Nanobody substitutions at a strand and helix site of a bacterial galactosyldiacylglycerol synthase

A tyrosine in a loop, just ahead of a short strand, is the most distinctive residue of this site on a bacterial galactosyldiacylglycerol synthase. The strand and a neighbouring helix supply most of the remaining surface facing the nanobody. All structures and effects on binding described here come from computation, with no experimental measurement behind them.

Target sequence, possibly a single domain of the enzyme: MISLKLKDTGTYLGTVEERDLQVLINQLEEEHKADTDYFICLDTIDLLAENGGSKHLISLLQQAVGESEGVEIAWTKG

Starting nanobody sequence: DVQLVESGGGLVQAGGSLRLSCAASGFTFSEYTDYWGRQAPGKGREWVSDINQIDGTQYYASSVKGRFTISRDNAKNTLYLQMNNLKPEDTALYYCVKGFRLLGGTLAQVWGQGTQVTVSS

In silico complex, binder last:
């Protein structure tokens, strides 16, 4: 199981499956290679939805972004 | 102002059950994931279970899966943790955390003070 949190505040966003983490890694780490934290904006969410992001993952990220321009998230394996 | 009040803890024999409640007071609005954590004496905090407000998805730590059930009653703005087949290693201070959005859109969390659960062998 994978926990997602806001990087800046540690605010808990929720739990996702390891499959969801793999989608994040595949789509976002190839762009950054050395970064284990991800900046998520609406464009990022669209990319994930188009490339295998689960409804649950997308829902959590949409809630986290809200009306903001984007948020940085971090994950931990539990 | 949002406040959380946990209740339902106590002393119980191994194999017993308790139901914890976490009642929120103040304003209510769209919330995201709520969760229960626990802290045994001399140990760090451990995540126990969460529930997604939007899709209802529930997750459990492996140590409690099959024995604990998280749920919500939105009409009462209350989070529950049903704890069955309790074991001495479940002894801890149990606390709830609820997330909400402040004016201006910032995500925030509030923690309760916790309720003690003690399981005797």
């Amino acid at each position: 199981m994978i926990s997602l949190k806001l990087k800046d505040t540690g605010t808990y966003l929720g739990t996702v499956e390891e499959r969801d983490l793999q989608v994040l890694i595949n789509q976002l780490e190839e762009e950054h290679k050395a970064d284990t934290d991800y900046f998520i904006c609406l464009d990022t969410i669209d990319l994930l939805a188009e490339n295998g992001g689960s409804k649950h993952l997308i829902s959590l990220l949409q809630q986290a972004v809200g009306e903001s321009e984007g948020v940085e998230i971090a994950w931990t394996k539990g | 102002d949002v406040q959380l009040v946990e209740s339902g803890g106590g002393l119980v024999q191994a194999g017993g059950s308790l139901r914890l409640s976490c009642a929120a007071s103040g304003f209510t609005f769209s919330e995201y994931t709520d969760y229960w954590g626990r802290q045994a004496p001399g140990k760090g905090r451990e995540w126990v279970s969460d529930i997604n407000q939007i899709d209802g998805t529930q997750y459990y730590a492996s140590s409690v899966k099959g024995r604990f059930t998280i749920s919500r009653d939105n009409a009462k703005n209350t989070l529950y943790l049903q704890m069955n087949n309790l074991k001495p290693e479940d002894t801890a201070l149990y606390y709830c955390v609820k997330g909400f959005r402040l004016l201006g859109g910032t995500l925030a969390q509030v923690w309760g003070q916790g309720t003690q659960v003690t399981v005797s062998s």

Residues are numbered sequentially along each chain, not by an antibody convention. In the starting model, nanobody T33, Y35, W47, D50 and Q109 surround the tyrosine, target Y12. CDR2 spans target T15 in the strand and H56 in the helix, while CDR3 reaches target Q63 and A64 farther along that helix. Each mutant is made from and compared with the parent sequence, meaning the best nanobody up to that point.

G105R in CDR3 is predicted to be deleterious. The glycine has no stable contact with the target, and the mutant cannot be placed reliably, so contacts do not explain the result. The loop may need glycine's flexibility or lack room for arginine.

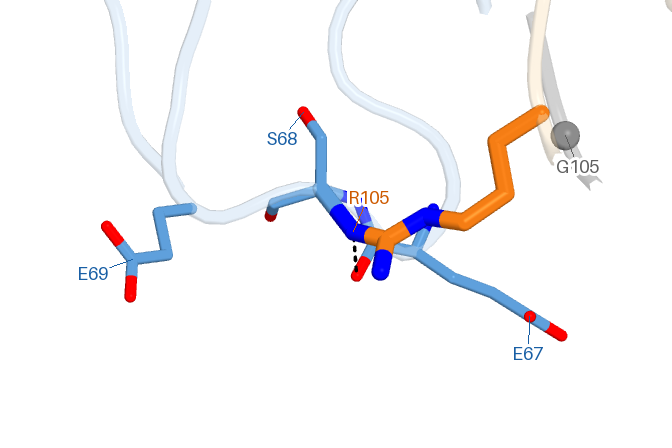
G105R is shown with target E67, S68 and E69, with the old side chain in gray, the new one in orange and target residues in blue. These views use one predicted model apiece and draw its polar contacts as dashes; the description keeps to bonds found in a majority of the models.

The R101L mutant is predicted to bind more weakly. In the parent sequence, this CDR3 arginine hydrogen-bonds to the backbone of target Q63, whereas the mutant has no well-defined binding position. A leucine side chain cannot donate a hydrogen bond, which may leave CDR3 less securely attached to the helix.

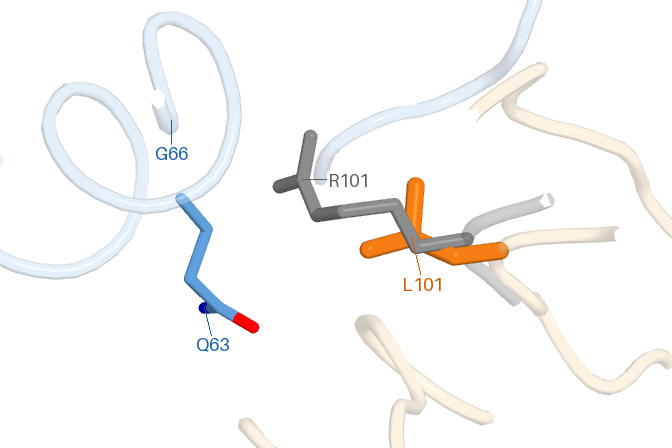
R101L is shown with target Q63 and G66.

Y59L in CDR2 is predicted to be neutral and is not adopted. The tyrosine lies against target M1, T15, E17 and H56 and hydrogen-bonds to E17, while leucine touches only T15. Elsewhere, nanobody W47 and D50 gain contacts with target T15, and nanobody T33 and L107 lose some packing. These changes may offset one another, and the bond to target E17 appears dispensable.

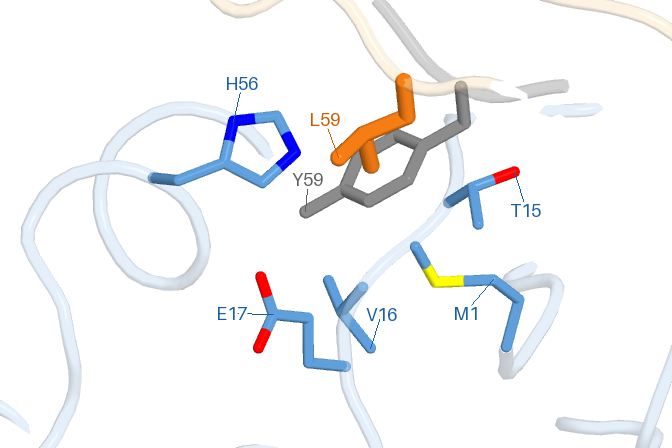
Y59L is shown with target M1, T15, V16, E17 and H56.

Together, Y32L and T57R give a large predicted gain, and this mutant becomes the parent sequence. In CDR1, Y32 rests against target T11 and L13, whereas leucine only grazes these residues, Y12 and Q63. In CDR2, arginine keeps the threonine's contact with target H56 but brings its positive charge near that of target R19. These contacts do not account for the gain, and neither substitution can be credited alone.

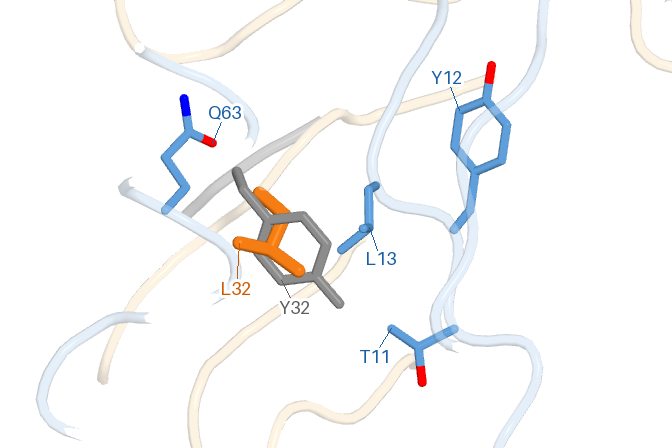
Y32L is shown with target T11, Y12, L13 and Q63.

G99T in CDR3 is predicted to be beneficial and is carried forward. Glycine makes no persistent contact, while threonine hydrogen-bonds to the backbone of target Y12. Nanobody L32 also settles against target Q63, and nanobody R101 gains a bond to the backbone of target A64. The small, branched, polar side chain may both anchor and stiffen the base of CDR3.

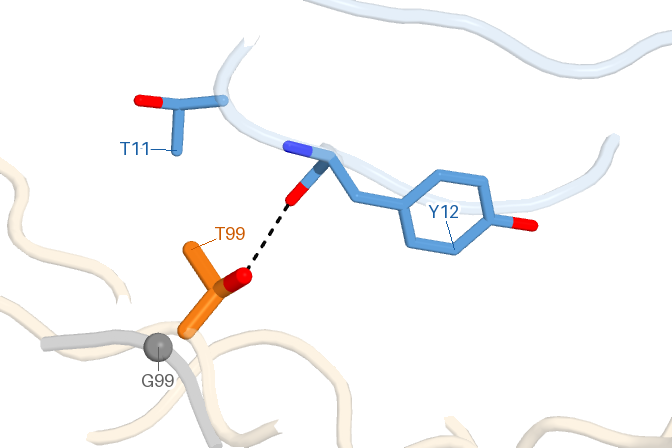
G99T is shown with target T11 and Y12.

R101L, made in this new parent sequence, gives a predicted loss. The arginine's hydrogen bonds to the backbone of target Q63 and A64 give way to a glancing contact with Q63. Nanobody Q109 also loses its bond to the backbone of target Y12, although nanobody L32 gains contact with target L60. Backbone carbonyls near the end of a helix are often exposed, which probably suits arginine better than leucine.

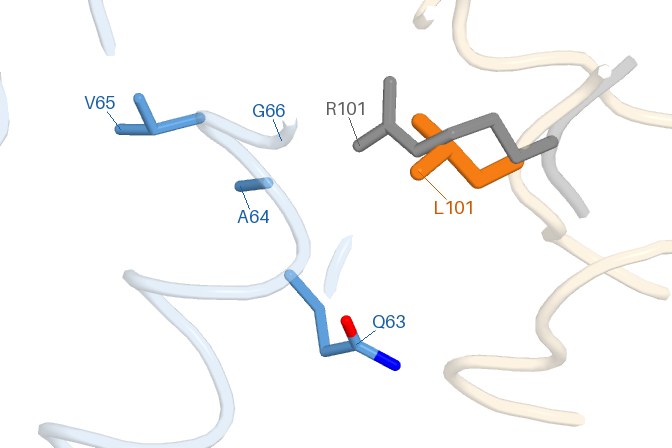
R101L is shown with target Q63, A64, V65 and G66.

The mutant with T33F and D55Y is much less likely to bind, by the model. Nanobody T33 fits against target Y12 and G14 and hydrogen-bonds to the L13 backbone, while nanobody D55 bonds to target H56. No reliable complex emerges for the mutant. Aromatic rings may be too bulky for these close polar contacts, though their separate effects are unknown.

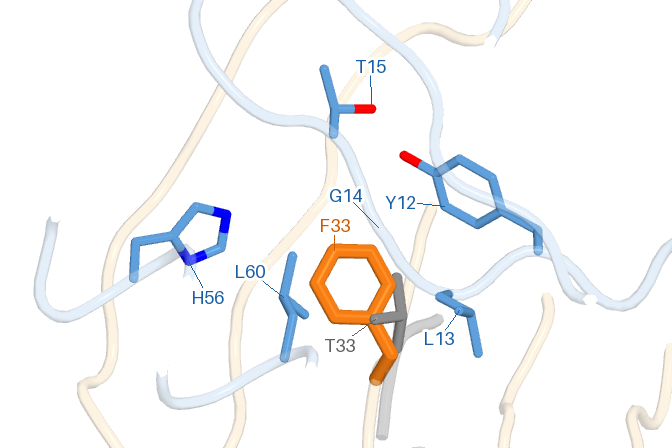
T33F is shown with target Y12, L13, G14, T15, H56 and L60.

Combining Y59R with R101L produces a large predicted loss. The pair removes both the ring lying across target M1, T15, E17 and H56 and the arginine bonded to the helix backbone, and the mutant's placement is uncertain. Because R101L alone costs less, arginine at position 59 probably adds to the damage, despite the nearby negative charge of target E17.

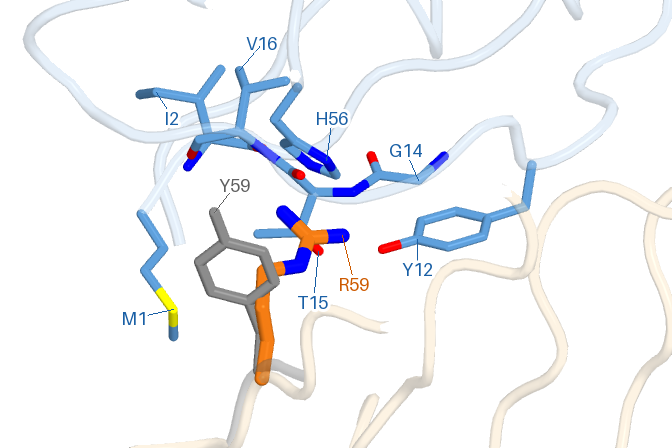
Y59R is laid onto the parent sequence's pose, with target M1, T15, V16 and H56 among the residues drawn.

E31H with D50V is predicted to be strongly deleterious. Nanobody E31 only brushes target Q63, but D50 in CDR2 sits against target Y12 and hydrogen-bonds to both Y12 and T15. Valine's side chain cannot make these bonds, so D50V is the likelier cause, although the mutant yields no dependable structure to support this.

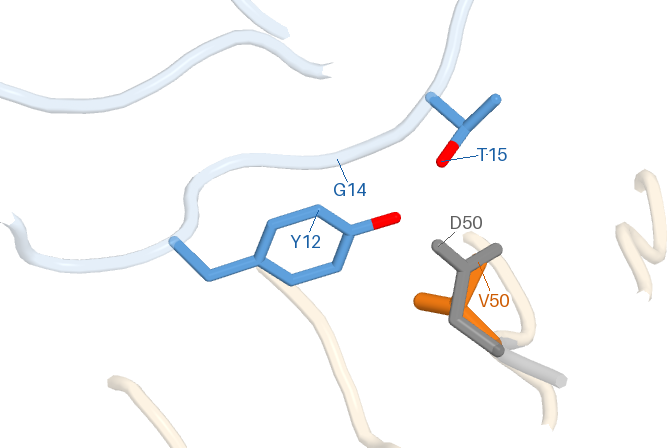
D50V is shown with target Y12, G14 and T15.

With T99F and Q109E, the nanobody is predicted to bind much more weakly. Both original CDR3 residues hydrogen-bond to the backbone of target Y12, and both bonds disappear. Phenylalanine lies against target T11 and Y12, while glutamate scarcely reaches them. Nonpolar contact seems a poor replacement for bonding to this backbone, but the substitutions are not tested separately.

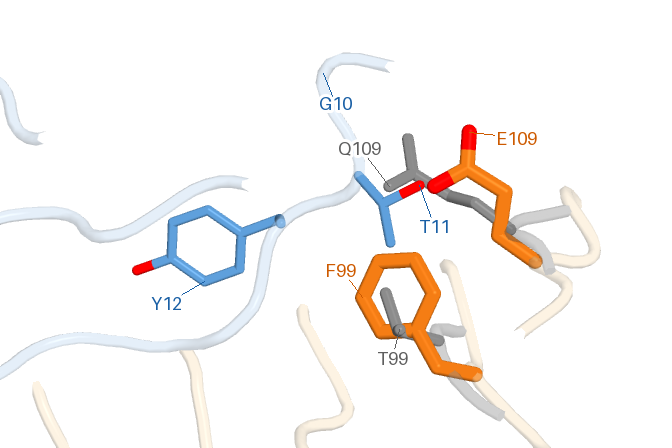
T99F and Q109E are shown with target G10, T11 and Y12.

D50M paired with R101L gives a large predicted loss. The side chains that bond to target Y12 and T15 and to the helix backbone both become nonpolar, and the model finds no convincing arrangement. The loss exceeds that of R101L alone, suggesting that methionine cannot stand in for aspartate.

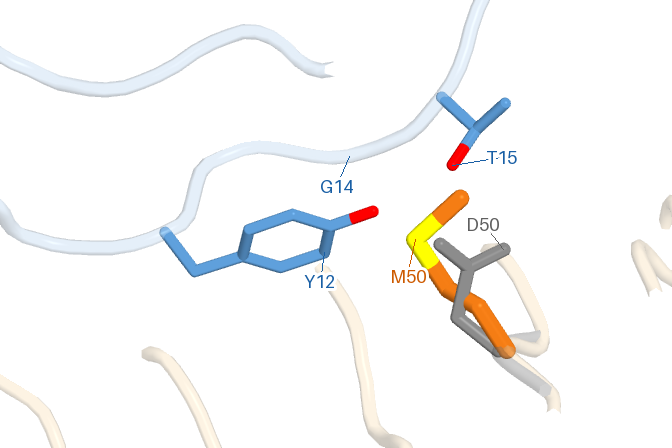
D50M is laid onto the parent sequence's pose, with target Y12, G14 and T15.

The combination of T33A and R57S is predicted to be strongly deleterious. Alanine trims the threonine that fits against target Y12 and G14 and bonds to the L13 backbone, and serine shortens the side chain resting on target H56. Either could loosen the fit, but the mutant's contacts cannot be assigned with confidence.

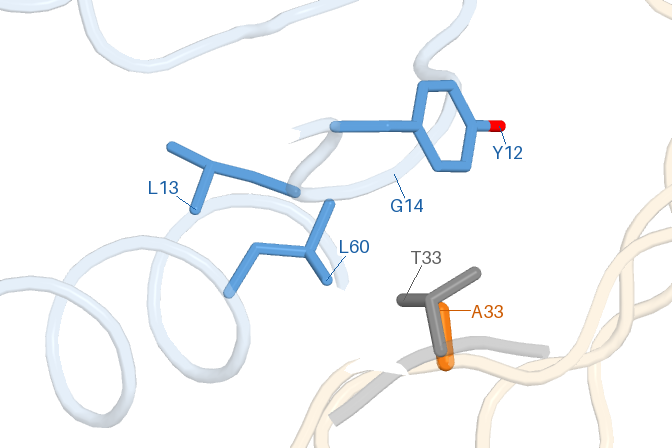
T33A is shown with target Y12, L13, G14 and L60.

D50Q alone makes the nanobody much less likely to bind, by the model. The aspartate bonded to target Y12 and T15 is replaced by a longer, uncharged side chain, and no clear binding position remains. Since glutamine can also form hydrogen bonds, polarity appears insufficient here. The position probably requires aspartate's short reach, its charge or both.

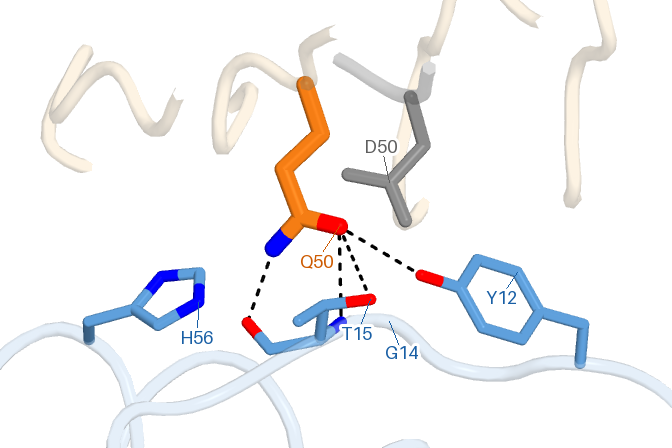
D50Q is shown with target Y12, G14, T15 and H56.

T106L leaves predicted binding essentially unchanged and is not retained. Neither threonine nor leucine at this CDR3 position makes lasting contact with the target, so the added hydrophobic surface has no evident partner.

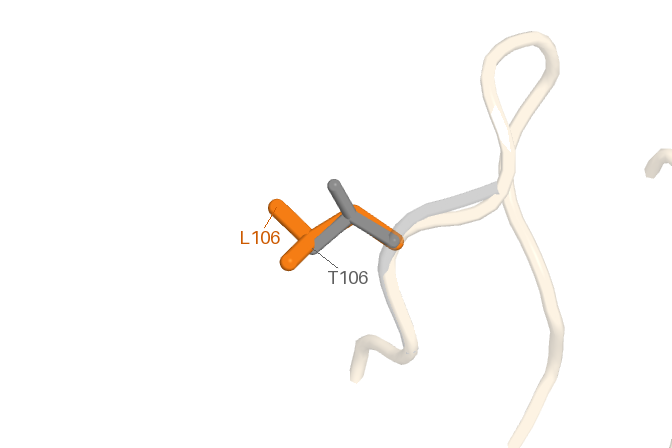
T106L is shown with no target residue close enough to be drawn.

The mutant carrying N52L and T99V is predicted to bind much more weakly. Leucine keeps the asparagine's contact with target H56, while valine touches target T11 and loses the bond to the Y12 backbone. Nanobody I54 gains contact with target S59, but nanobody T33 and W47 lose some packing, and Y59 no longer bonds to target E17. Valine resembles threonine in shape but lacks its hydroxyl, a plausible cause that this pair does not isolate.

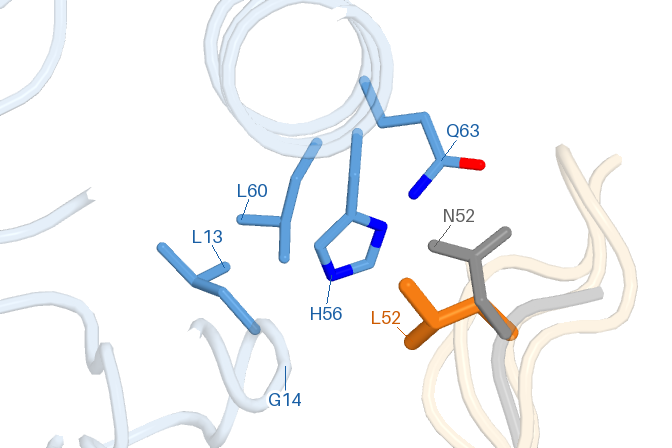
N52L is shown with target L13, G14, H56, L60 and Q63.

Q109D is predicted to be neutral, and the parent sequence keeps glutamine. Aspartate preserves both the contact with target T11 and the hydrogen bond to the Y12 backbone. Nanobody L32 gains contact with target L60, while nanobody R101 loses its bond to target A64 and nanobody L107 its contact with target L6. A change in length and charge seems tolerable here when the backbone bond survives.

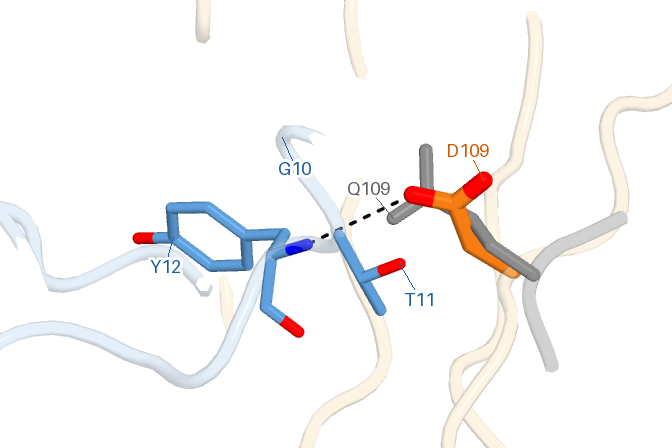
Q109D is shown with target G10, T11 and Y12.

Introducing N52K and I54T results in a large predicted loss. In the parent sequence, these CDR2 residues lie against target H56 and Q63, respectively, but the mutant cannot be positioned reliably. Lysine may be too long or too costly to bury against the helix, and threonine offers less nonpolar surface than isoleucine.

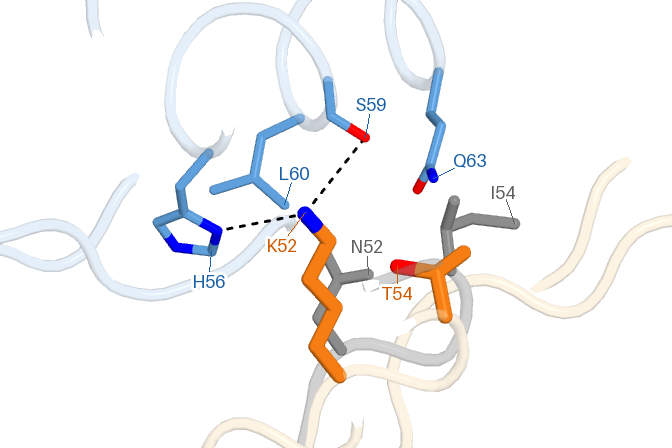
N52K and I54T are shown with target H56, S59, L60 and Q63.

E31S together with D50Q is predicted to be strongly deleterious. The pair alters a marginal contact with target Q63 and the aspartate bonded to target Y12 and T15, leaving no trustworthy complex. D50Q alone is enough to produce such a loss, and serine at position 31 does not rescue it.

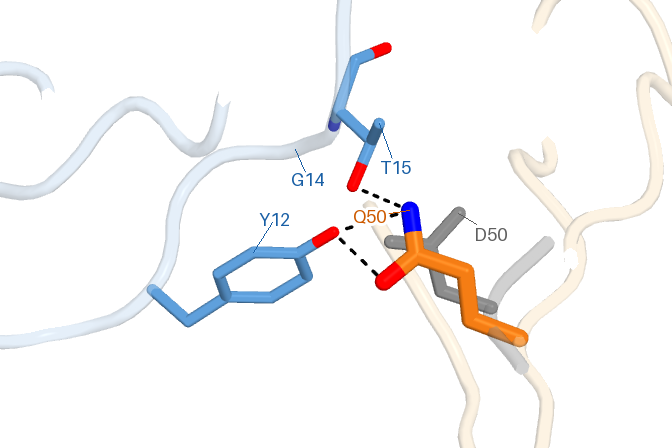
D50Q is shown with target Y12, G14 and T15.

The mutant with N52L and Y59F is predicted to bind more tightly, and both substitutions are kept. Leucine retains contact with target H56 and also reaches L60. Phenylalanine gives up the hydrogen bond to target E17, keeps the tyrosine's packing and adds target V16. Nearby, nanobody T33 shifts its packing from target G14 to L13, nanobody W47 comes to rest against target Y12, and nanobody D50 adds a bond to the backbone of target T15.

A more hydrophobic CDR2 may sit more closely across the strand and helix, although the credit belongs to the pair. The presence of N52L here also points to T99V as the likelier cause of the loss when those two are combined.

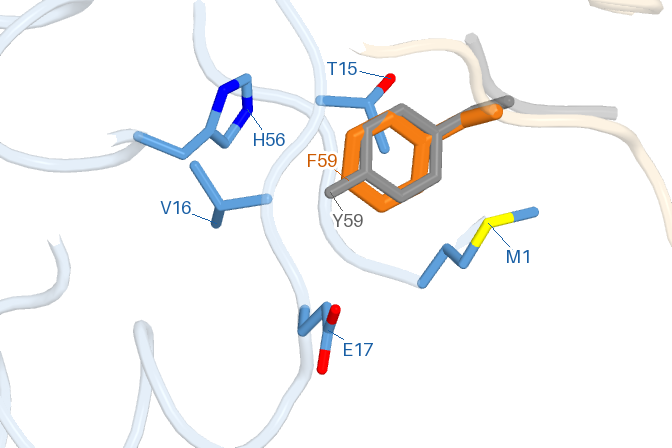
Y59F is shown with target M1, T15, V16, E17 and H56.

The best design overall carries Y32L, N52L, T57R, Y59F and G99T. It is predicted to bind much more tightly than the starting nanobody, and its interface is modelled with moderate confidence. In this complex, nanobody R57 forms a salt bridge with target E17.

Final nanobody sequence: DVQLVESGGGLVQAGGSLRLSCAASGFTFSELTDYWGRQAPGKGREWVSDILQIDGRQFYASSVKGRFTISRDNAKNTLYLQMNNLKPEDTALYYCVKTFRLLGGTLAQVWGQGTQVTVSS

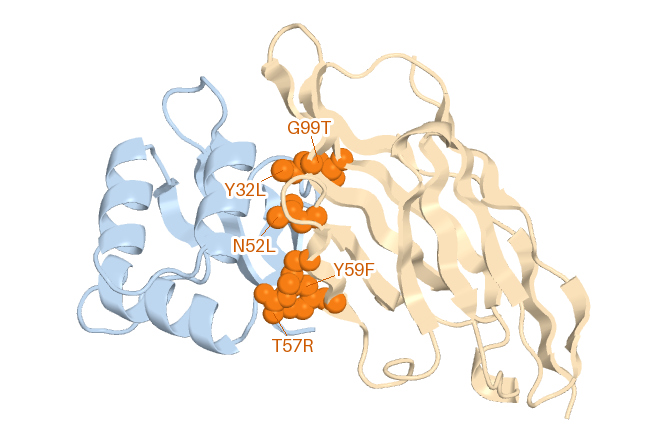
The whole final complex is shown with the target in pale blue, the nanobody in pale orange and the side chains that differ from the start as orange spheres.

The predictions favor a binder that surrounds target Y12 and hydrogen-bonds to the backbone at and beside it. Aspartate at nanobody position 50, bonded to target Y12 and T15, is the clearest preference. Threonine at 99 and glutamine or aspartate at 109 engage the backbone of target Y12, threonine at 33 engages that of target L13, and aromatic residues at 35 and 47 flank the tyrosine. On the helix, the predictions favor arginine at 101 for the backbone of target Q63 and A64. Leucine at 52 with phenylalanine at 59, and leucine at 32 with arginine at 57, complete the preferred surface, though the evidence supports them only as pairs.

The predictions argue against replacing nanobody D50, even with polar glutamine, and against leucine at 101 or arginine at 105. Paired substitutions also caution against enlarging or trimming T33, placing nonpolar residues at 99, or introducing a positive charge at 52 or 59. Added hydrophobicity brings no predicted benefit at 106, away from the target. It appears most useful where it meets the strand and helix while leaving the hydrogen bonds around target Y12 intact.